# Substitutions in a nanobody against a GRAM domain-containing protein

This site on a GRAM domain-containing protein from a Chloroflexota bacterium poses a mixed chemical problem. Leucines and tryptophans offer nonpolar surface, arginine and glutamate offer charge, and its strands offer backbone hydrogen bonds. A binder has to accommodate them together.

Target sequence: MVGVNQEIRGVALGPGERVLDKAQATLGLLGGGDLYLTSQRLIWVGALQFLPSTPSWFVPGWRVVVALPSVDGIYDQGSVLLVVEATGAHYEFGLRRWFIPQRRLAQQWAAAVDKARQVAIQSKSGPE

Starting nanobody (VHH): QVQLQESGGGLVQPGGSLRLSCSASGSTSNILIMGWYRQALGKQRELVANIFSNGIILYIDSVKGRFTISRDNAKNMVYLQMNSLKPEDTAVYFCNAIVNAEYDPDELKLYWGQGTQVTVSS

This is the structural model for those sequences.
Amino acid sequence: MVGVNQEIRGVALGPGERVLDKAQATLGLLGGGDLYLTSQRLIWVGALQFLPSTPSWFVPGWRVVVALPSVDGIYDQGSVLLVVEATGAHYEFGLRRWFIPQRRLAQQWAAAVDKARQVAIQSKSGPE
Amino acid sequence: QVQLQESGGGLVQPGGSLRLSCSASGSTSNILIMGWYRQALGKQRELVANIFSNGIILYIDSVKGRFTISRDNAKNMVYLQMNSLKPEDTAVYFCNAIVNAEYDPDELKLYWGQGTQVTVSS
């Protein structure tokens, strides 16, 4: 994981940051996309997705970047992963991956995000 | 960051009207979309209406012709006029703002108000 920088569609990974998991995820009005869990962040990147009668401006390369230490709450609600930042920002990711029941996927992600968050917080507790 | 405050909810009889207001404060210069969602007891939150910074408006089918979203950009206010209310409109109504990040117009933050209860009971 050292010496190679990866990029998630315009989001450069930081030093030592590595991708831990990826799933397809919807984010309300913004539509479908890909949700990445890294050792430091949750990164959602919108895919090109059209609803009937949706204007073309509706599907830019929009993204959401959530630093794991800023996360104040993580919950699974059916097929939805709910993430709340300490600032009040709030995200409901509708998760999907082939061959995994969506409820199990949300439960797995909630646990994985919490674990990655705890590790990220511990790495920041030292002097910087 | 953006703070949202809803007002105007309450109890009303079927066929009645309510007007919801949402005030946005904080770092409001980058708000791209404001709108309303609702969540009935035991159900997932659903879109009701959105208004984009360029004036485009979207409604879900069940409220078209009954609800009207509007905005006052100078005051960062969004309103939802709800007419001909039905029991199925009973829900907590949440104001939502989708905001461009300060340094990247493609990065978004999503903010929500605390919600205001609308109850339509016969």
């Amino acid at each position: 994981m050292v010496g190679v920088n990866q990029e998630i569609r315009g989001v450069a990974l930081g030093p030592g940051e590595r991708v831990l998991d990826k799933a397809q995820a919807t984010l309300g009005l913004l539509g479908g996309g890909d949700l990445y869990l890294t050792s430091q962040r949750l990164i959602w990147v919108g895919a090109l997705q059209f609803l009937p009668s949706t204007p073309s401006w509706f599907v830019p390369g929009w993204r959401v970047v959530v630093a794991l230490p800023s996360v104040d709450g993580i919950y699974d609600q059916g097929s939805v992963l709910l993430v709340v930042e300490a600032t009040g920002a709030h995200y409901e990711f509708g998760l999907r991956r082939w061959f995994i029941p969506q409820r199990r996927l949300a439960q797995q992600w909630a646990a994985a995000v919490d674990k990655a968050r705890q590790v990220a917080i511990q790495s920041k507790s030292g002097p910087e | 960051q953006v703070q949202l405050q809803e007002s105007g909810g309450g109890l009303v009889q079927p066929g009645g009207s309510l007007r919801l207001s949402c005030s946005a404060s904080g770092s409001t210069s980058n708000i791209l979309i404001m709108g309303w969602y609702r969540q009935a007891l035991g159900k997932q939150r659903e879109l009701v209406a959105n208004i984009f910074s360029n004036g485009i408006i979207l409604y879900i089918d069940s409220v078209k012709g009954r609800f009207t979203i509007s905005r006052d950009n100078a005051k960062n206010m969004v309103y939802l006029q709800m007419n001909s209310l039905k029991p199925e409109d009973t829900a907590v109504y949440f104001c939502n703002a989708i905001v461009n990040a300060e340094y990247d117009p493609d990065e978004l933050k999503l903010y929500w108000g605390q919600g205001t209860q609308v109850t339509v009971s016969s």

All structures and outcomes here are computed, and none has been confirmed by experiment. Numbering runs sequentially along each chain rather than following an antibody scheme.

At the start, the nanobody's CDR3 loop makes backbone hydrogen bonds with the target's Arg63 and His90, while CDR1 and CDR2 meet the target's Leu29, Trp57 and Trp62. Every substitution is in the binder, and each variant is compared with its parent, the best design so far.

## Leucine 108 to phenylalanine, tyrosine 111 to glutamine

If you tried these CDR3 substitutions together, what would you anticipate for binding?

Prediction: A large decline. In the parent, Leu108 rests against the target's Leu30 and Trp62, and Tyr111 covers its Gly88 and Ala89. The variant has no reliable pose, and either substitution could be responsible.

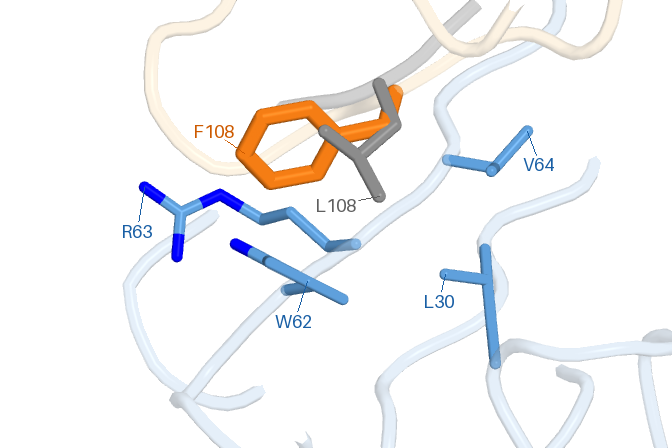
Leucine 108 to phenylalanine, overlaid on the parent's pose near target Leu30 and Trp62, with the old side chain gray, the new one orange and target residues blue. Dashes in these pictures mark polar contacts in a single prediction; the text counts only contacts that most of the models share.

## Isoleucine 56 to tyrosine, leucine 110 to glutamine

Is this pair deleterious to binding?

Prediction: Yes, severely, and the model cannot place the variant with confidence. Ile56 in CDR2 has no steady contact, whereas Leu110 in CDR3 packs against the target's Leu27 and Tyr91. A polar amide on that nonpolar patch is the likelier cause, though it is not tested alone.

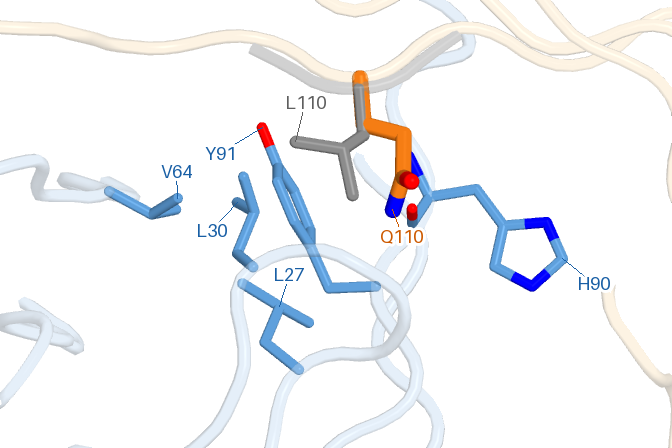
Leucine 110 to glutamine, overlaid on the parent's pose near target Leu27 and Tyr91.

## Leucine 108 to aspartate

Does this substitution strengthen or weaken the complex?

Prediction: It weakens it greatly, leaving no dependable pose. Leucine's contact with the target's Leu30 and Trp62 is hydrophobic, and a carboxylate there would probably shed water with little in return.

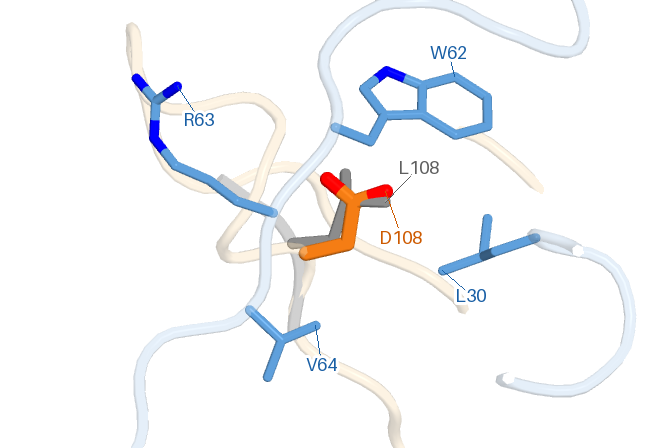
Leucine 108 to aspartate, overlaid on the parent's pose near target Leu30, Trp62 and Arg63.

## Tyrosine 111 to lysine

Is it true that lysine here would leave binding unaffected?

Prediction: No, binding drops sharply and the pose becomes uncertain. The target's small Gly88 and Ala89 leave room for a ring to lie close, and a flexible, charged chain is presumably a poor replacement.

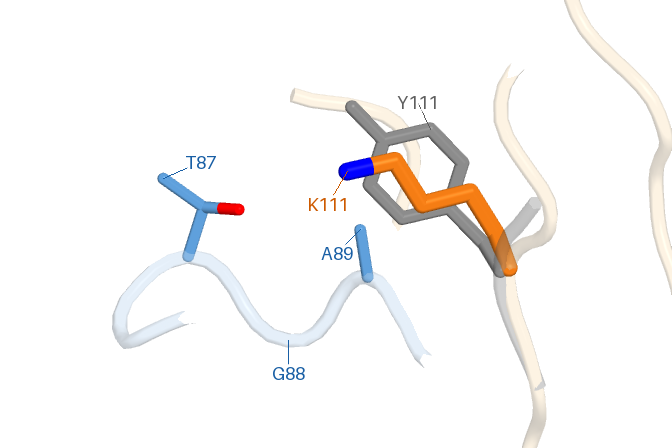
Tyrosine 111 to lysine, overlaid on the parent's pose near target Gly88 and Ala89.

## Leucine 108 to tyrosine

What would you expect for binding with tyrosine at this position?

Prediction: A steep decline, without a trustworthy pose. Tyrosine offers ample nonpolar surface, so the target's Leu30 and Trp62 seem to select for leucine's size and shape as well.

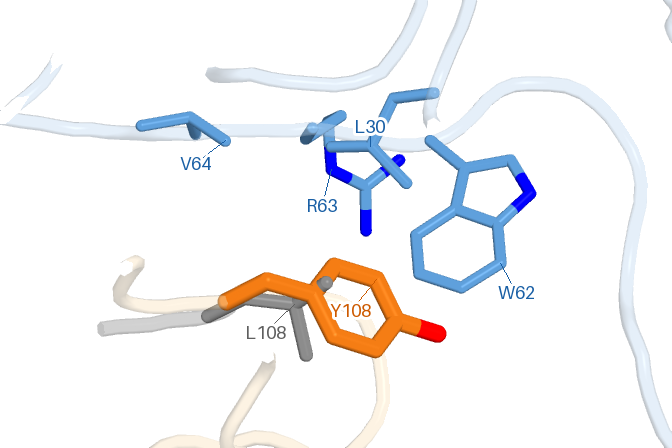
Leucine 108 to tyrosine, near target Leu30 and Trp62.

## Asparagine 50 to lysine

Is this CDR2 substitution deleterious to binding?

Prediction: Yes, strongly. The compact, neutral Asn50 sits against the target's Leu29. Lysine may crowd that spot or bury a charge, but the variant's pose is too uncertain to tell.

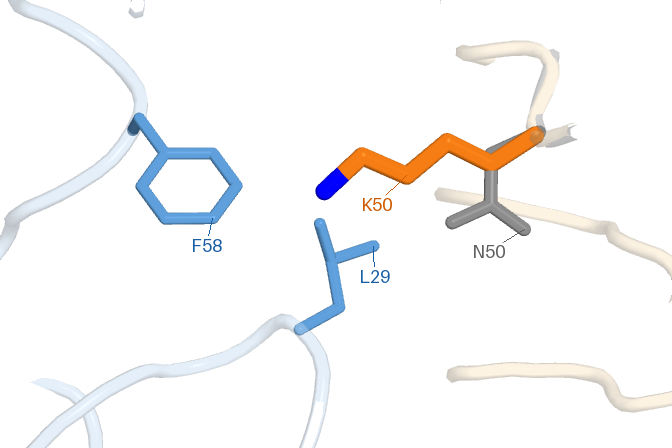
Asparagine 50 to lysine, overlaid on the parent's pose near target Leu29 and Phe58.

## Isoleucine 33 to alanine, leucine 108 to phenylalanine

Does this combination strengthen or weaken the complex?

Prediction: It weakens it, and no convincing pose emerges. Alanine may fall short of the target's Leu29, which Ile33 reaches from CDR1, while phenylalanine may fit poorly against the target's Leu30 and Trp62. The effects cannot be separated.

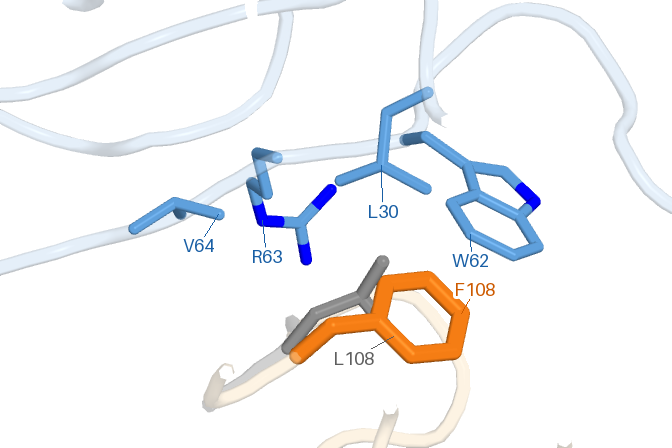
Leucine 108 to phenylalanine, near target Leu30 and Trp62.

## Asparagine 54 to glutamate, aspartate 106 to asparagine

Is it true that this pair would leave binding unaffected?

Prediction: Yes, essentially. In CDR2, Glu54 packs against the target's Trp57, which Asn54 only grazes. In CDR3, Asn106 keeps aspartate's backbone hydrogen bond with the target's Arg63, a bond that needs no particular side chain. The binder's Gln1 also picks up the target's Thr87. The parent stays.

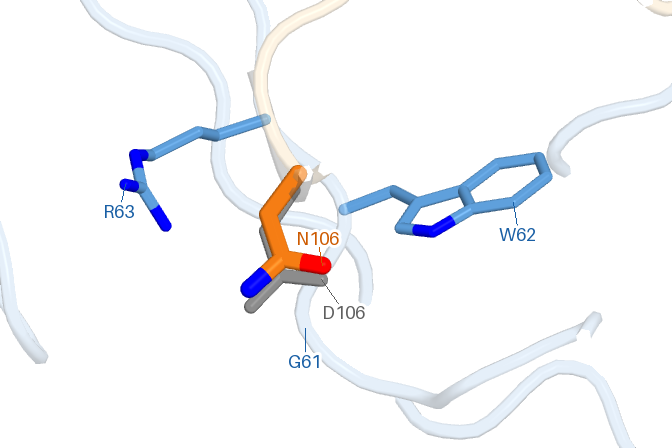
Aspartate 106 to asparagine, near target Gly61, Trp62 and Arg63.

## Isoleucine 56 to valine

If you tried this shorter side chain, how would binding respond?

Prediction: Essentially no change. Neither residue holds a steady target contact, so trimming the side chain probably costs little. The binder's Gln1 again meets the target's Thr87, and the parent is retained.

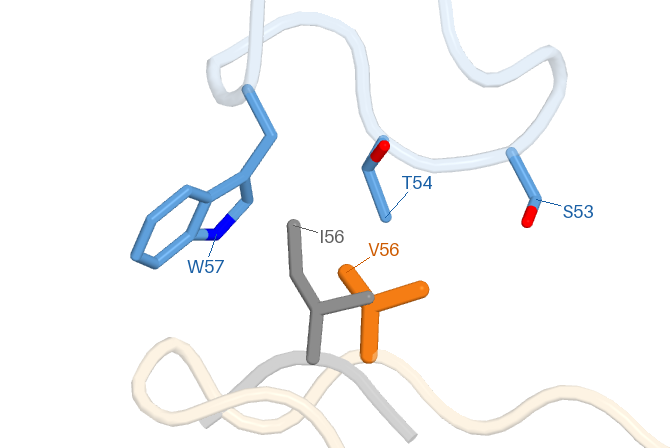
Isoleucine 56 to valine, near target Ser53, Thr54 and Trp57.

## Leucine 108 to arginine

Is arginine here deleterious to binding?

Prediction: Yes, highly, with no settled pose. A long, charged side chain is probably ill suited to the target's Leu30 and Trp62. With aspartate and tyrosine also faring badly, the position appears to need a compact hydrophobe.

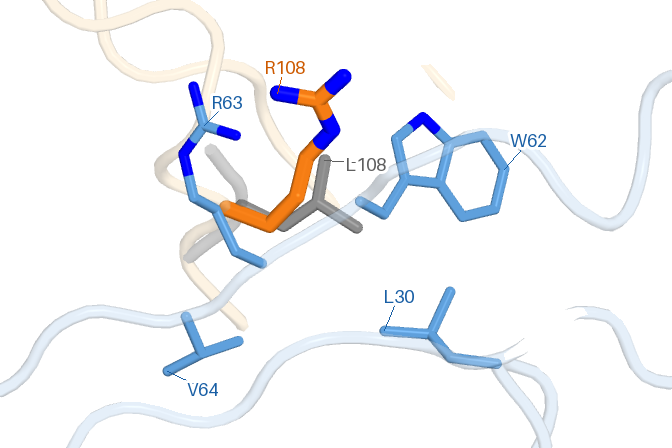
Leucine 108 to arginine, overlaid on the parent's pose near target Leu30, Trp62 and Arg63.

## Leucine 32 to tyrosine, isoleucine 56 to leucine

Do these substitutions strengthen or weaken the complex?

Prediction: They weaken it, and the pose is in doubt. Leu32 in CDR1 leans on the target's Trp62, while Ile56 lacks a steady partner and tolerates valine. The bulkier tyrosine is therefore the main suspect, although it is not isolated.

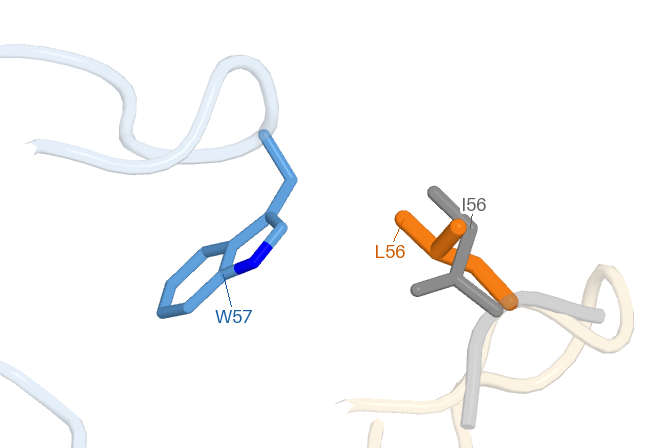
Isoleucine 56 to leucine, near target Trp57.

## Aspartate 104 to glutamate, tyrosine 111 to serine

Is it true that these CDR3 substitutions would leave binding unaffected?

Prediction: No, binding falls a long way and no reliable pose remains. Glutamate keeps the charge of Asp104, which forms a salt bridge with the target's Arg63, but lengthens its reach. Serine removes the ring over the target's Gly88 and Ala89. The lysine result points toward position 111, without clearing glutamate.

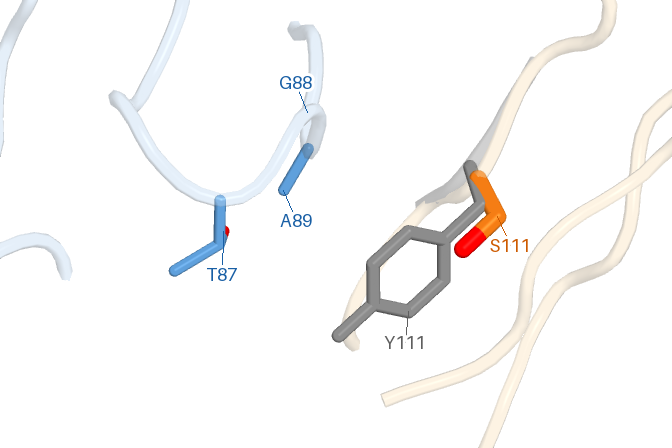
Tyrosine 111 to serine, overlaid on the parent's pose near target Gly88 and Ala89.

## Aspartate 106 to lysine

If you tried this charge reversal, what would you anticipate for binding?

Prediction: An improvement. Lys106 keeps the backbone hydrogen bond with the target's Arg63 and adds packing against its Gly61. Length may matter more than losing the acid, since the variant containing Asn106 is neutral. The binder's Gln1 gains the target's Thr87, but it does so in neutral variants too. This variant becomes the parent.

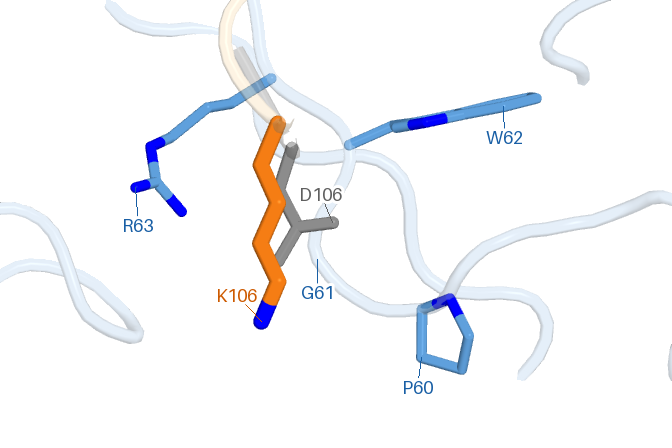
Aspartate 106 to lysine, near target Pro60, Gly61 and Arg63.

## Leucine 110 to alanine

Is this truncation deleterious to binding?

Prediction: Yes, markedly. Ala110 keeps the backbone hydrogen bond with the target's His90 and still touches its Tyr91, but no longer reaches its Leu27. The binder's Ile98 also loses the target's Leu30. Backbone pairing apparently needs a full hydrophobic side chain beside it.

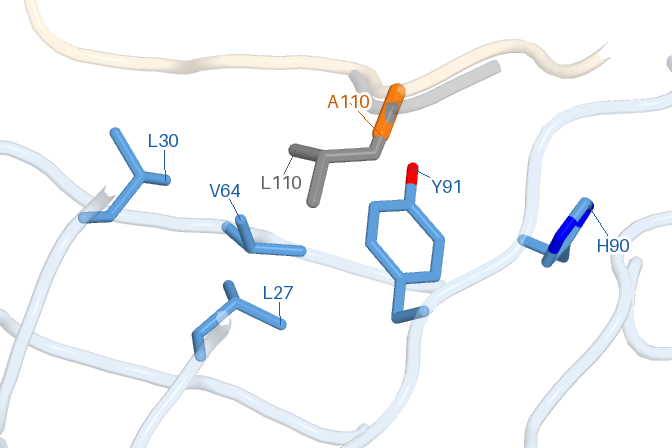
Leucine 110 to alanine, near target Leu27, His90 and Tyr91.

## Phenylalanine 52 to leucine

Does this CDR2 substitution strengthen or weaken the complex?

Prediction: It does neither. Leucine packs against the target's Trp57 as phenylalanine does, suggesting that this contact needs nonpolar bulk more than an aromatic ring. Phe52 stays.

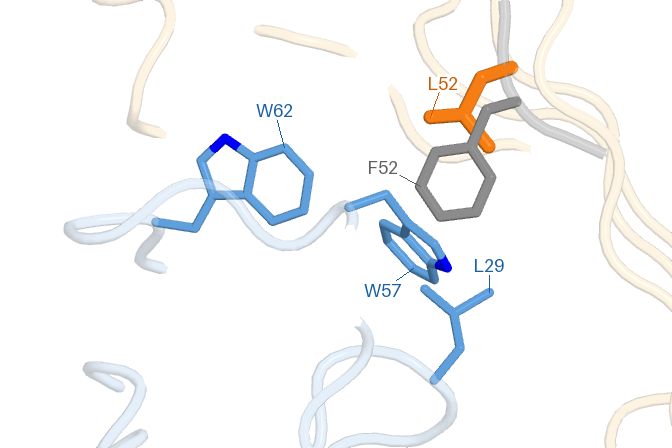
Phenylalanine 52 to leucine, near target Leu29, Trp57 and Trp62.

## Leucine 32 to isoleucine, isoleucine 33 to valine

Is it true that this CDR1 pair would leave binding unaffected?

Prediction: No, binding rises. Ile32 still meets the target's Trp62, and Val33 its Leu29. The binder's Glu107 gains packing on the target's Arg63, while the binder's Ile98 loses the target's Leu30. These contacts do not clearly explain the gain, and neither substitution can be credited alone. Both pass into the new parent.

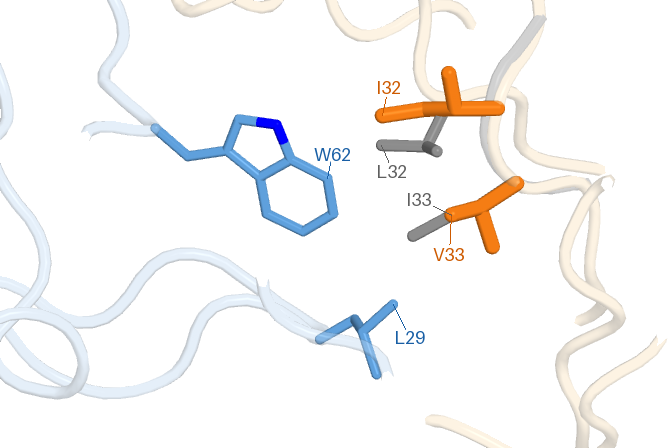
Leucine 32 to isoleucine and isoleucine 33 to valine, near target Leu29 and Trp62.

## Tyrosine 111 to tryptophan

What would you expect for binding with this larger ring?

Prediction: A large decline. Trp111 keeps the target's Gly88 and Ala89 and adds its Thr87, and the binder's Ile98 regains the target's Leu30. However, the binder's Lys106 and Glu107 lose their packing on the target's Gly61 and Arg63, respectively. The binder's Lys109 also loses its hydrogen bond to the target's Val65 backbone. The ring may be shifting CDR3 out of position.

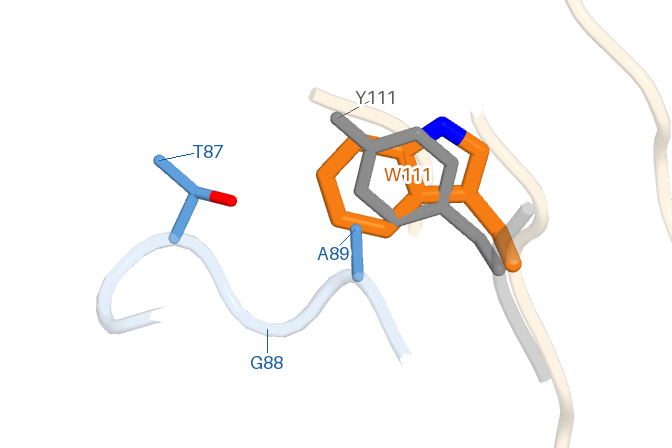
Tyrosine 111 to tryptophan, near target Thr87, Gly88 and Ala89.

## Phenylalanine 52 to threonine, tyrosine 111 to tryptophan

Is this pair deleterious to binding?

Prediction: Yes, severely. Trp111 again adds the target's Thr87. Phe52 in this parent touches the target's Leu29 and Trp57, and threonine keeps only Trp57. The binder's Val33 shifts between those residues too, leaving Leu29 for Trp57. The binder's Tyr37 loses a hydrogen bond to the Leu29 backbone and its Leu58 leaves Trp57, while its Trp112 gains a hydrogen bond to the target's His90. Tryptophan alone is already very costly, so threonine's share is unclear.

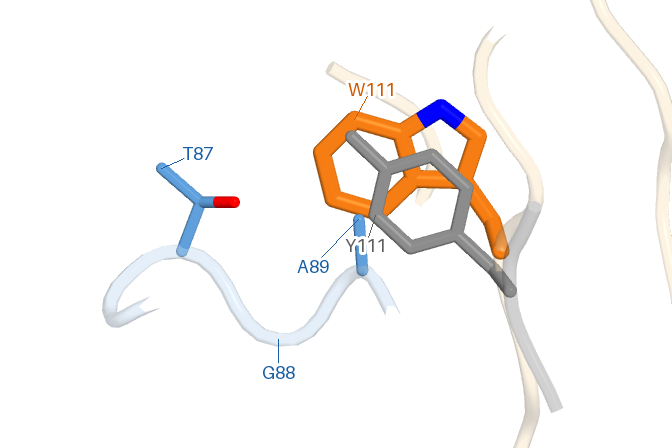
Tyrosine 111 to tryptophan in the paired variant, near target Thr87, Gly88 and Ala89.

## The resulting design

The best design carries leucine 32 to isoleucine, isoleucine 33 to valine and aspartate 106 to lysine. It is predicted to bind far better than the start, with moderate confidence in the modelled interface.

Final sequence: QVQLQESGGGLVQPGGSLRLSCSASGSTSNIIVMGWYRQALGKQRELVANIFSNGIILYIDSVKGRFTISRDNAKNMVYLQMNSLKPEDTAVYFCNAIVNAEYDPKELKLYWGQGTQVTVSS

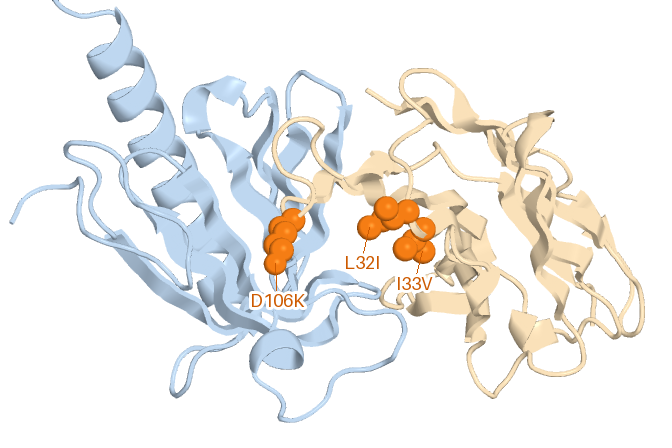
The whole final complex, with the target pale blue, the binder pale orange and the substituted side chains as orange spheres.

## What this target wants from a binder

The predictions favor a CDR3 that pairs its backbone with the target's Arg63 and His90 and places well-fitted side chains alongside. They favor binder Leu108 against target Leu30 and Trp62, binder Leu110 against target Leu27 and Tyr91, and binder Tyr111 over target Gly88 and Ala89.

At binder position 106 they favor lysine, which in the final model packs on the target's Gly61 and hydrogen bonds to its Pro60 backbone. The binder's Arg45, Asp104 and Lys109 keep salt bridges with the target's Glu92, Arg63 and Glu85, respectively, though none is tested alone.

Around the target's Trp62, Leu29 and Trp57, the predictions favor branched hydrophobes at binder positions 32 and 33, and phenylalanine or leucine at 52. They argue against charge or an aromatic ring at 108, alanine at 110, lysine at 50, and every replacement tried for Tyr111, even one that touches more of the target.